The target is a B12 binding domain-containing protein from Desulfofustis glycolicus, or possibly one domain of it. Its site is a helical surface where nonpolar and aromatic side chains lie among several glutamates.

Target sequence: MTENVHKCSMISEDVYDRYLEALLRGDSCTCLKIIDGLLDEQVRPIVMYVDLLQRSLYRIGELWEHNRVSVATEHLATTITERTLAAIYPTLSWPENGASR

Starting minibinder, 72 residues: SEEENERLFEIADKKMVRIIKELIPDVSEKAIEKWRRKMRKEWEEIVKERPVNEAFASRFGLLQAIDFLIEQ

Predicted starting complex, target first:
Amino acid sequence: MTENVHKCSMISEDVYDRYLEALLRGDSCTCLKIIDGLLDEQVRPIVMYVDLLQRSLYRIGELWEHNRVSVATEHLATTITERTLAAIYPTLSWPENGASR
Amino acid sequence: SEEENERLFEIADKKMVRIIKELIPDVSEKAIEKWRRKMRKEWEEIVKERPVNEAFASRFGLLQAIDFLIEQ
Repeated sequence: MTENVHKCSMISEDVYDRYLEALLRGDSCTCLKIIDGLLDEQVRPIVMYVDLLQRSLYRIGELWEHNRVSVATEHLATTITERTLAAIYPTLSWPENGASR
Repeated sequence: SEEENERLFEIADKKMVRIIKELIPDVSEKAIEKWRRKMRKEWEEIVKERPVNEAFASRFGLLQAIDFLIEQ
């Protein structure tokens, strides 16, 4: 049973599992779509950084240590996570959607 | 070996710094140095207990950058 009285802005296990599965497949498109959905739900960036990005990276490291994923999978997951990290972070360093170029 | 572990740490450091500077171009070198010292302390404990390679180092650097960004 879910314990939803504790936190309204938590990442559900279903969302985490889908993100991790996409990450392990190298499916950056699905990872980014999940991030966009969380942003649309106004999930705070710190929750996504900790409970989705960091959590999945630590899990991939565990899988690699136990020979459950390849080095190539681990490297690709890092690259995809760099993209999802950038999608979440309010940009000071990339082109704005606004008026200035 | 210690030489290989140092090379791998440099990979992690380059990844961390690149990500931080891409997202926070004005970040102070002092803040980066402080975070590098934290990262090195953690790195030294990790390499005592676990196998590491370039993919691990790159991921570790990314995790350190994420931690830095969270603290901002």

All structures and binding outcomes here are predictions from modelled interfaces, not measurements.

The binder's helix 3 lies along the site, with R59 pairing with target E74 and L62, L63, I66, L69 and I70 forming a nonpolar face. Helix 1 reaches target E82, L85 and Y89, and a loop meets target W64 and E65. Each design is compared with the working design, the best so far. Substitutions are always in the binder.

S58K, in helix 3, is expected to give a stronger binder. Serine only grazes target T78, whereas lysine rests against target H75, so the extra reach probably helps. K58 joins the working design.

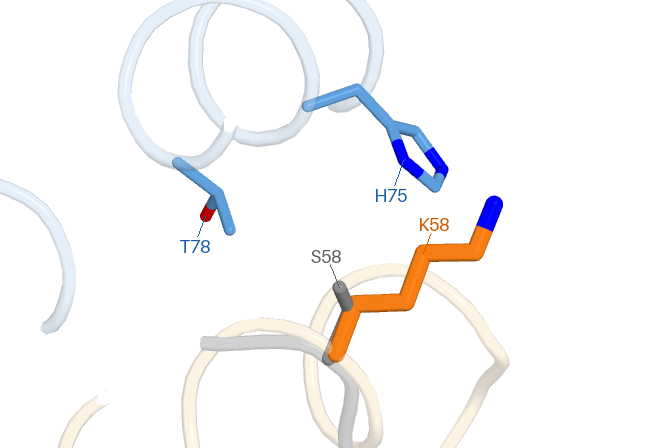
S58K beside target H75 and T78, with the old side chain gray, the new one orange and target residues blue. These views use one predicted model apiece and draw its polar contacts as dashes; the text follows the consensus of the predictions, so the two can differ.

E33K+E49K, in helix 2, leaves expected binding about the same and is not kept. Neither position holds a contact with the target, whichever charge it carries. Elsewhere, the working design's salt bridge from binder R18 to target E82 disappears.

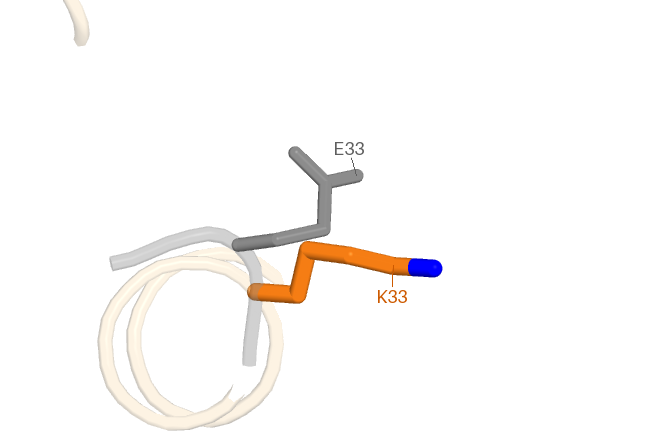
E33K, with no target residue near enough to draw.

With R50V+E54H, a weaker binder is expected. The loop arginine pairs with target E65, which short, uncharged valine cannot do. Position 54 in helix 3 merely brushes target H75 either way, so the lost salt bridge is the likelier cause, though it is not tested alone.

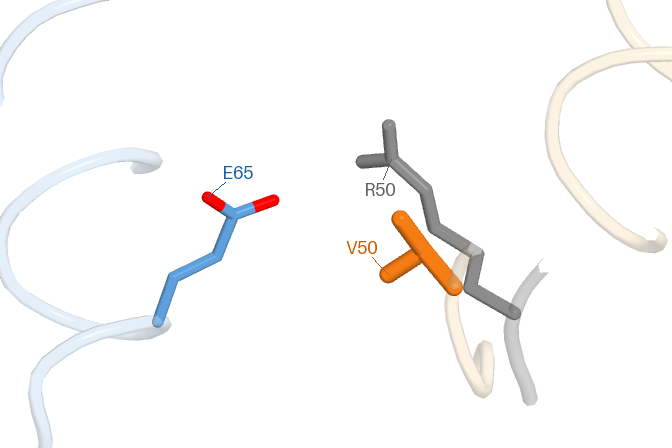
R50V shown with target E65.

E33K by itself is expected to weaken binding. This helix 2 position still makes no lasting target contact. Binder R18 again loses its bridge to target E82, but that also happens in the neutral E33K+E49K design, so the contacts do not explain the result.

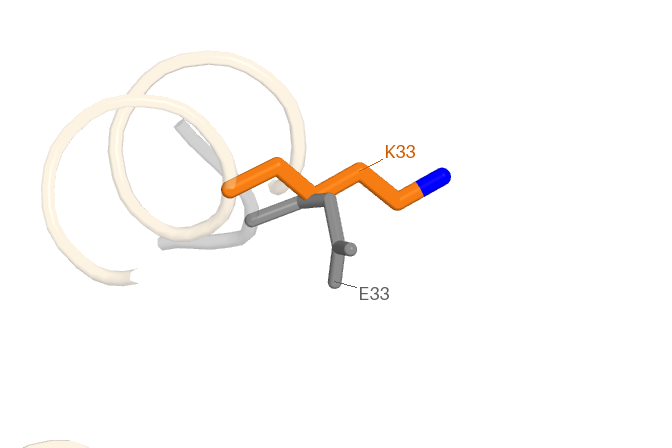
E33K, too far from the target for any of its residues to appear.

L23I+I24V+R59Y is also expected to be a weaker binder. Position 23 in helix 1 loses target A86, while loop position 24 stays on target Y89. In helix 3, tyrosine meets target L57, G61 and W64 and hydrogen-bonds to the L57 backbone, but gives up arginine's salt bridge to E74. The new packing may not repay these losses.

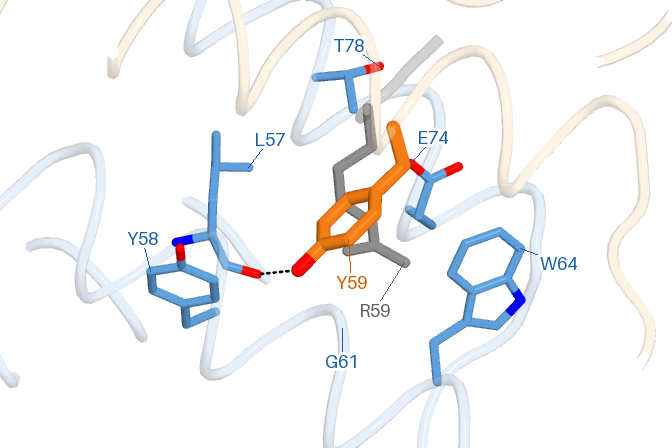
R59Y among target L57, Y58, G61, W64, E74 and T78.

For L62G, the expectation is a far weaker binder. Leucine sits in the middle of helix 3 against target L57, T78, T81 and E82, and the variant cannot be placed reliably on the target. Glycine removes the side chain and tends to destabilize helices, either of which could be responsible.

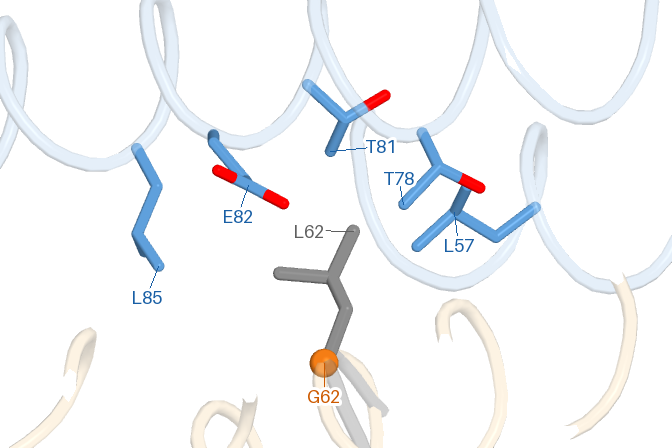
L62G laid onto the earlier design's pose, with target L57, T78, T81, E82 and L85.

W35R+L62V is expected to make a stronger binder, and both are carried forward. Valine keeps target L57 and E82 while releasing T78 and T81. Further along helix 3, binder I66 gains target L53 and binder L69 gains target Y49, although some contacts elsewhere go, including the R18 bridge. A smaller nonpolar residue may let the helix settle differently. Position 35 in helix 2 has no stable target contact, but an indirect contribution remains possible.

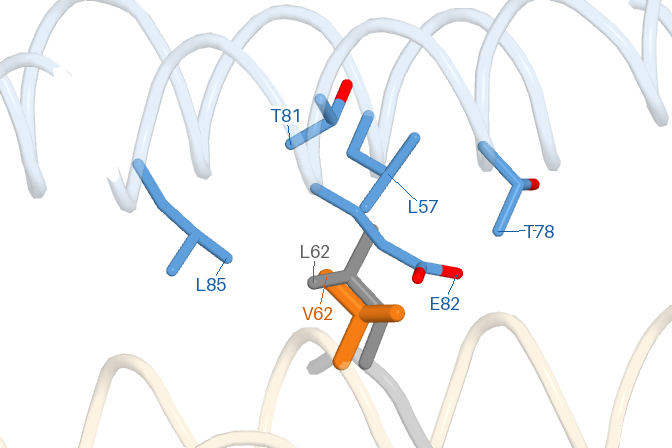
L62V near target L57, T78, T81, E82 and L85.

I19V makes little difference to expected binding, so I19 stays. Both side chains reach from helix 1 to target E82 and L85, suggesting that isoleucine's extra carbon is dispensable. Binder A55 picks up target E74 and H75 without evident benefit.

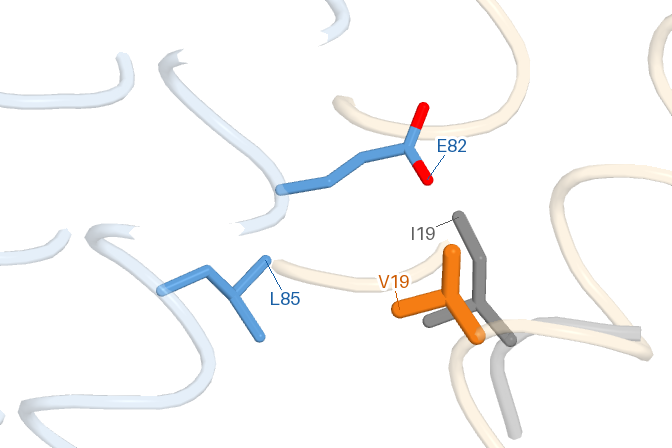
I19V beside target E82 and L85.

R59N is expected to be a much weaker binder. Asparagine still touches target L57 and hydrogen-bonds to its backbone, but loses both packing and charge pairing with E74. As a lone substitution, it gives good grounds to infer that arginine's length and charge matter here.

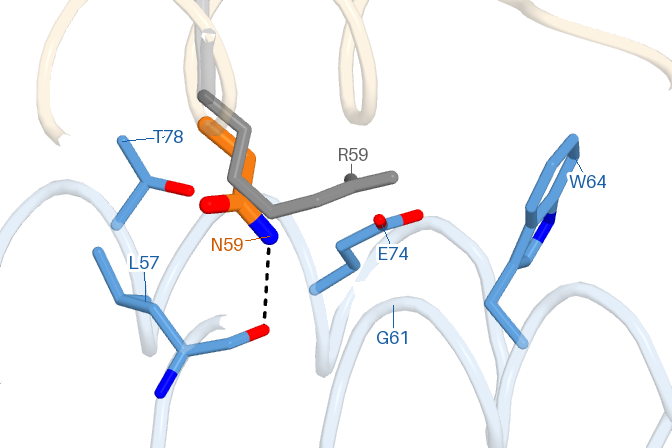
R59N with target L57, G61, W64, E74 and T78.

A far weaker binder is likewise expected from A55F+R59H+V62L, all in helix 3. Phenylalanine reaches target V71 and H75, and leucine recovers target T78 and T81. However, histidine offers target E74 a hydrogen bond in place of the salt bridge, and binder I66 loses target Y49, L53 and Q54. Local gains may come at the expense of fit further along the helix.

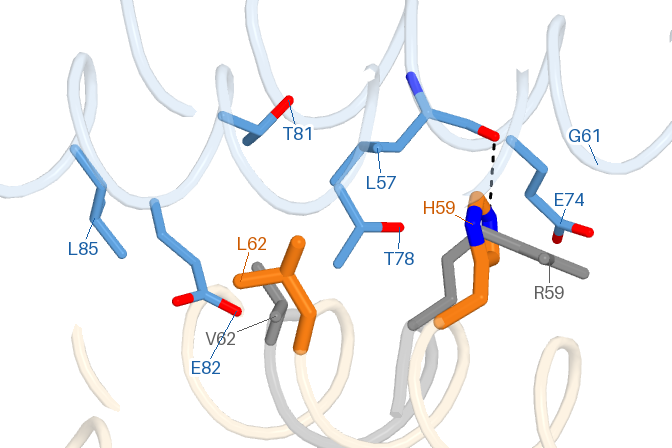
R59H and V62L with target L57, G61, E74, T78, T81, E82 and L85.

K15D+R59F sharply weakens expected binding. In helix 1, the lysine that pairs with target E82 becomes a negative charge close to it. Phenylalanine lies against target L57, G61 and E74 but cannot form a salt bridge. Both changes plausibly hurt, even though binder R18 regains its bridge to E82.

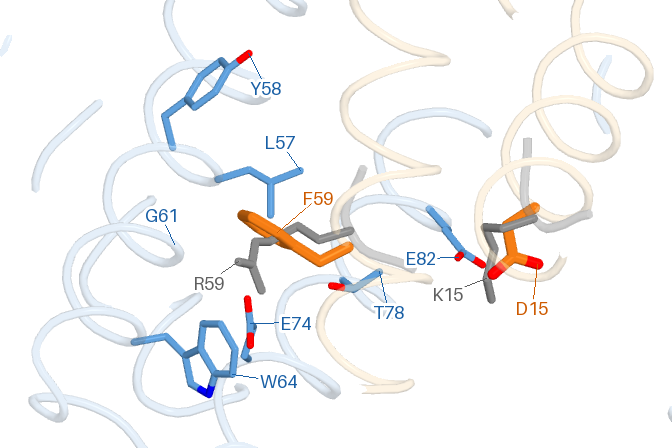
R59F and K15D with target L57, Y58, G61, W64, E74, T78 and E82.

S1D+E44K is expected to bind about as well as the working design and is set aside. Neither the N-terminal residue nor position 44 in helix 2 engages the target steadily, before or after.

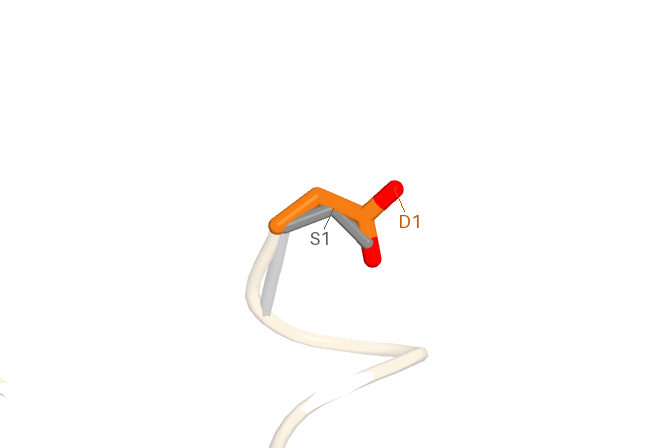
S1D, with no target residue within drawing distance.

With L69A, the design is expected to be a much weaker binder. Near the end of helix 3, leucine spans target Y49 and Y89, whereas alanine reaches only Y89. Binder I66 also loses target L53. This aromatic patch seems to need more than a methyl group to cover it.

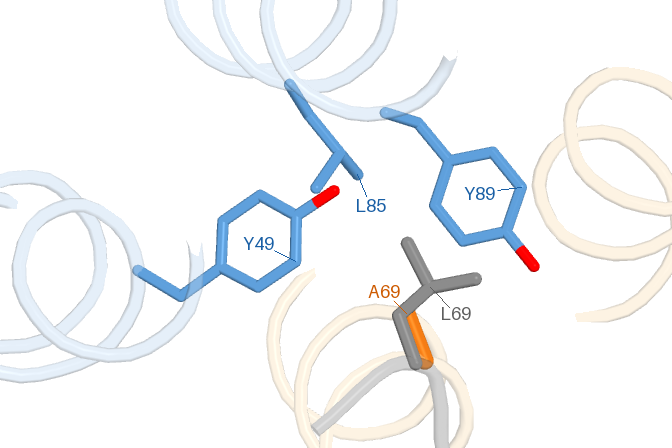
L69A near target Y49, L85 and Y89.

L63P+I70Y brings a large drop in expected binding. Binder L63 normally lies against target Q54, L57 and Y58, with a backbone hydrogen bond to Q54, and I70 meets target I46 and Y49. The variant yields no dependable bound arrangement. Proline may disrupt helix 3 and tyrosine may crowd its end, but their effects cannot be separated.

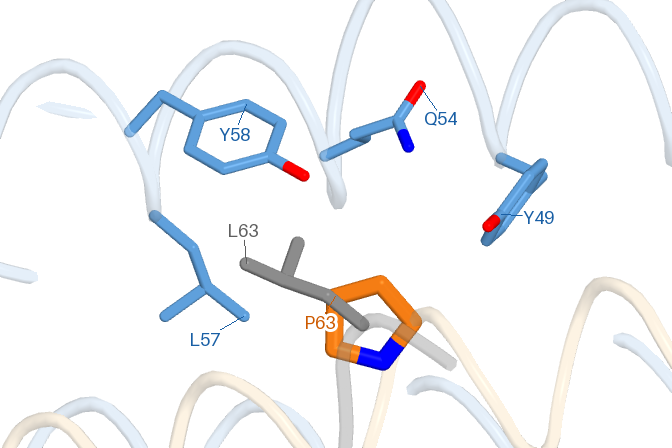
L63P shown with target Y49, Q54, L57 and Y58.

K15E+R59A is expected to be a far weaker binder. Glutamate puts a like charge beside target E82, and alanine touches target L57 and T78 but leaves E74 without its salt bridge. As with K15D+R59F, the likely lesson is that these target acids favor positive partners.

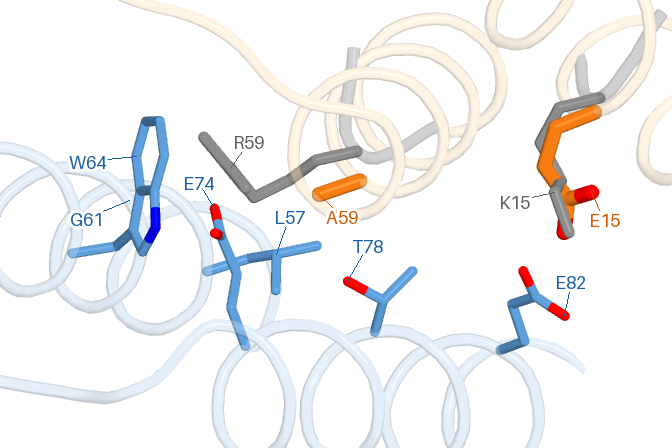
R59A and K15E with target L57, G61, W64, E74, T78 and E82.

From K21R+F56A+K58E, a stronger binder is expected, and all three enter the working design. K58 by now only skims target T78, while glutamate hydrogen-bonds to target H75. Also in helix 3, position 56 goes from no stable contact to a faint one with target E74, and position 21 in helix 1 stays off the interface. Binder P51 gains target W64 and E65. The hydrogen bond and new loop packing may both help, but no single substitution can take the credit.

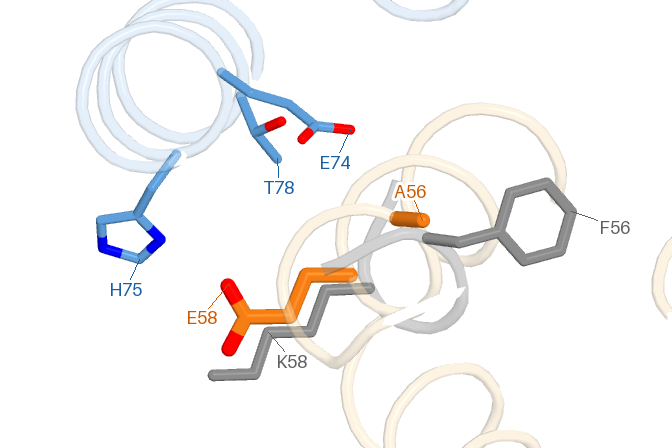
K58E and F56A near target E74, H75 and T78.

D67E leaves expected binding essentially unchanged and is not adopted. Either acid hydrogen-bonds from helix 3 to target Q54, which may explain the tolerance, although binder L63 loses its backbone hydrogen bond to that residue.

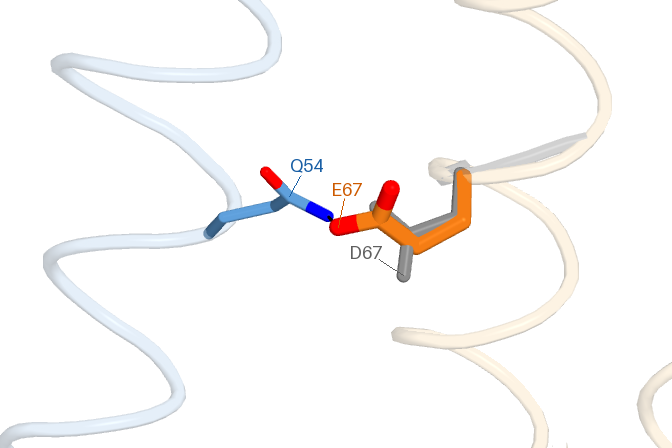
D67E beside target Q54.

N53D+E58R+R59H is expected to produce a much weaker binder. Loop position 53 nearly loses target W64, and arginine at 58 gives up the hydrogen bond to target H75. Histidine at 59 contacts target L57, W64, E74 and T78, but again replaces the E74 salt bridge with a hydrogen bond. Broader packing apparently cannot offset the combined losses.

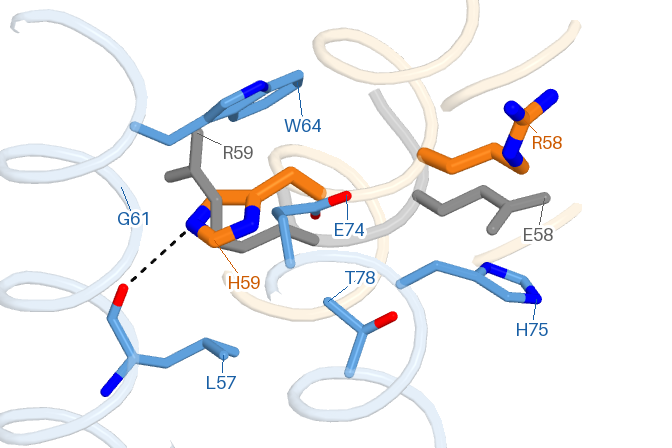
R59H and E58R with target L57, G61, W64, E74, H75 and T78.

The best design overall is K21R+W35R+F56A+S58E+L62V relative to the start, and it is expected to be a far stronger binder than the starting one.

Final sequence: SEEENERLFEIADKKMVRIIRELIPDVSEKAIEKRRRKMRKEWEEIVKERPVNEAAAERFGVLQAIDFLIEQ

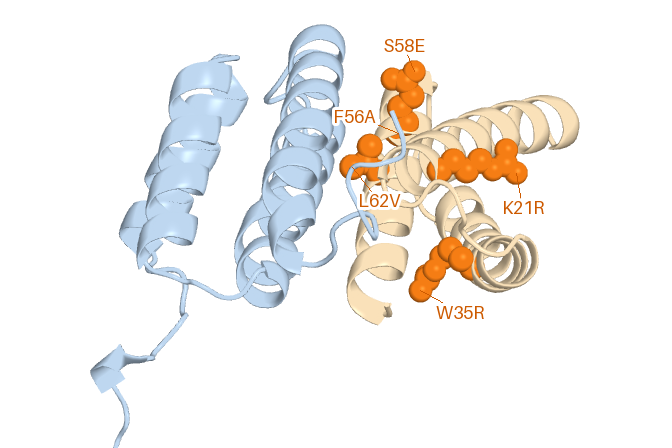
The whole final complex, with the target pale blue, the binder pale orange and side chains that differ from the start as orange spheres.

The predictions favor a nonpolar face on helix 3, with V62 and L63 around target L57, and I66, L69 and I70 around target Y49. Position 62 accommodates valine or leucine, and position 69 prefers leucine to alanine. Binder I19, L23 and I24 extend this face toward target L85 and Y89, with valine serving equally at 19.

Around that face, the predictions favor positive partners for the target's glutamates: binder R59 for E74, K15 for E82 and R50 for E65. The case is clearest for R59, since every design replacing it fares worse, while K15 and R50 change only alongside other residues. Position 58 appears to benefit from a side chain that engages target H75, as glutamate does in the best design, and either acid at 67 suits target Q54.

The predictions argue against glycine at 62 and, less directly, against proline within helix 3 or an acid at 15. They also discourage trading a salt bridge for extra packing, even when the new side chain touches more of the target.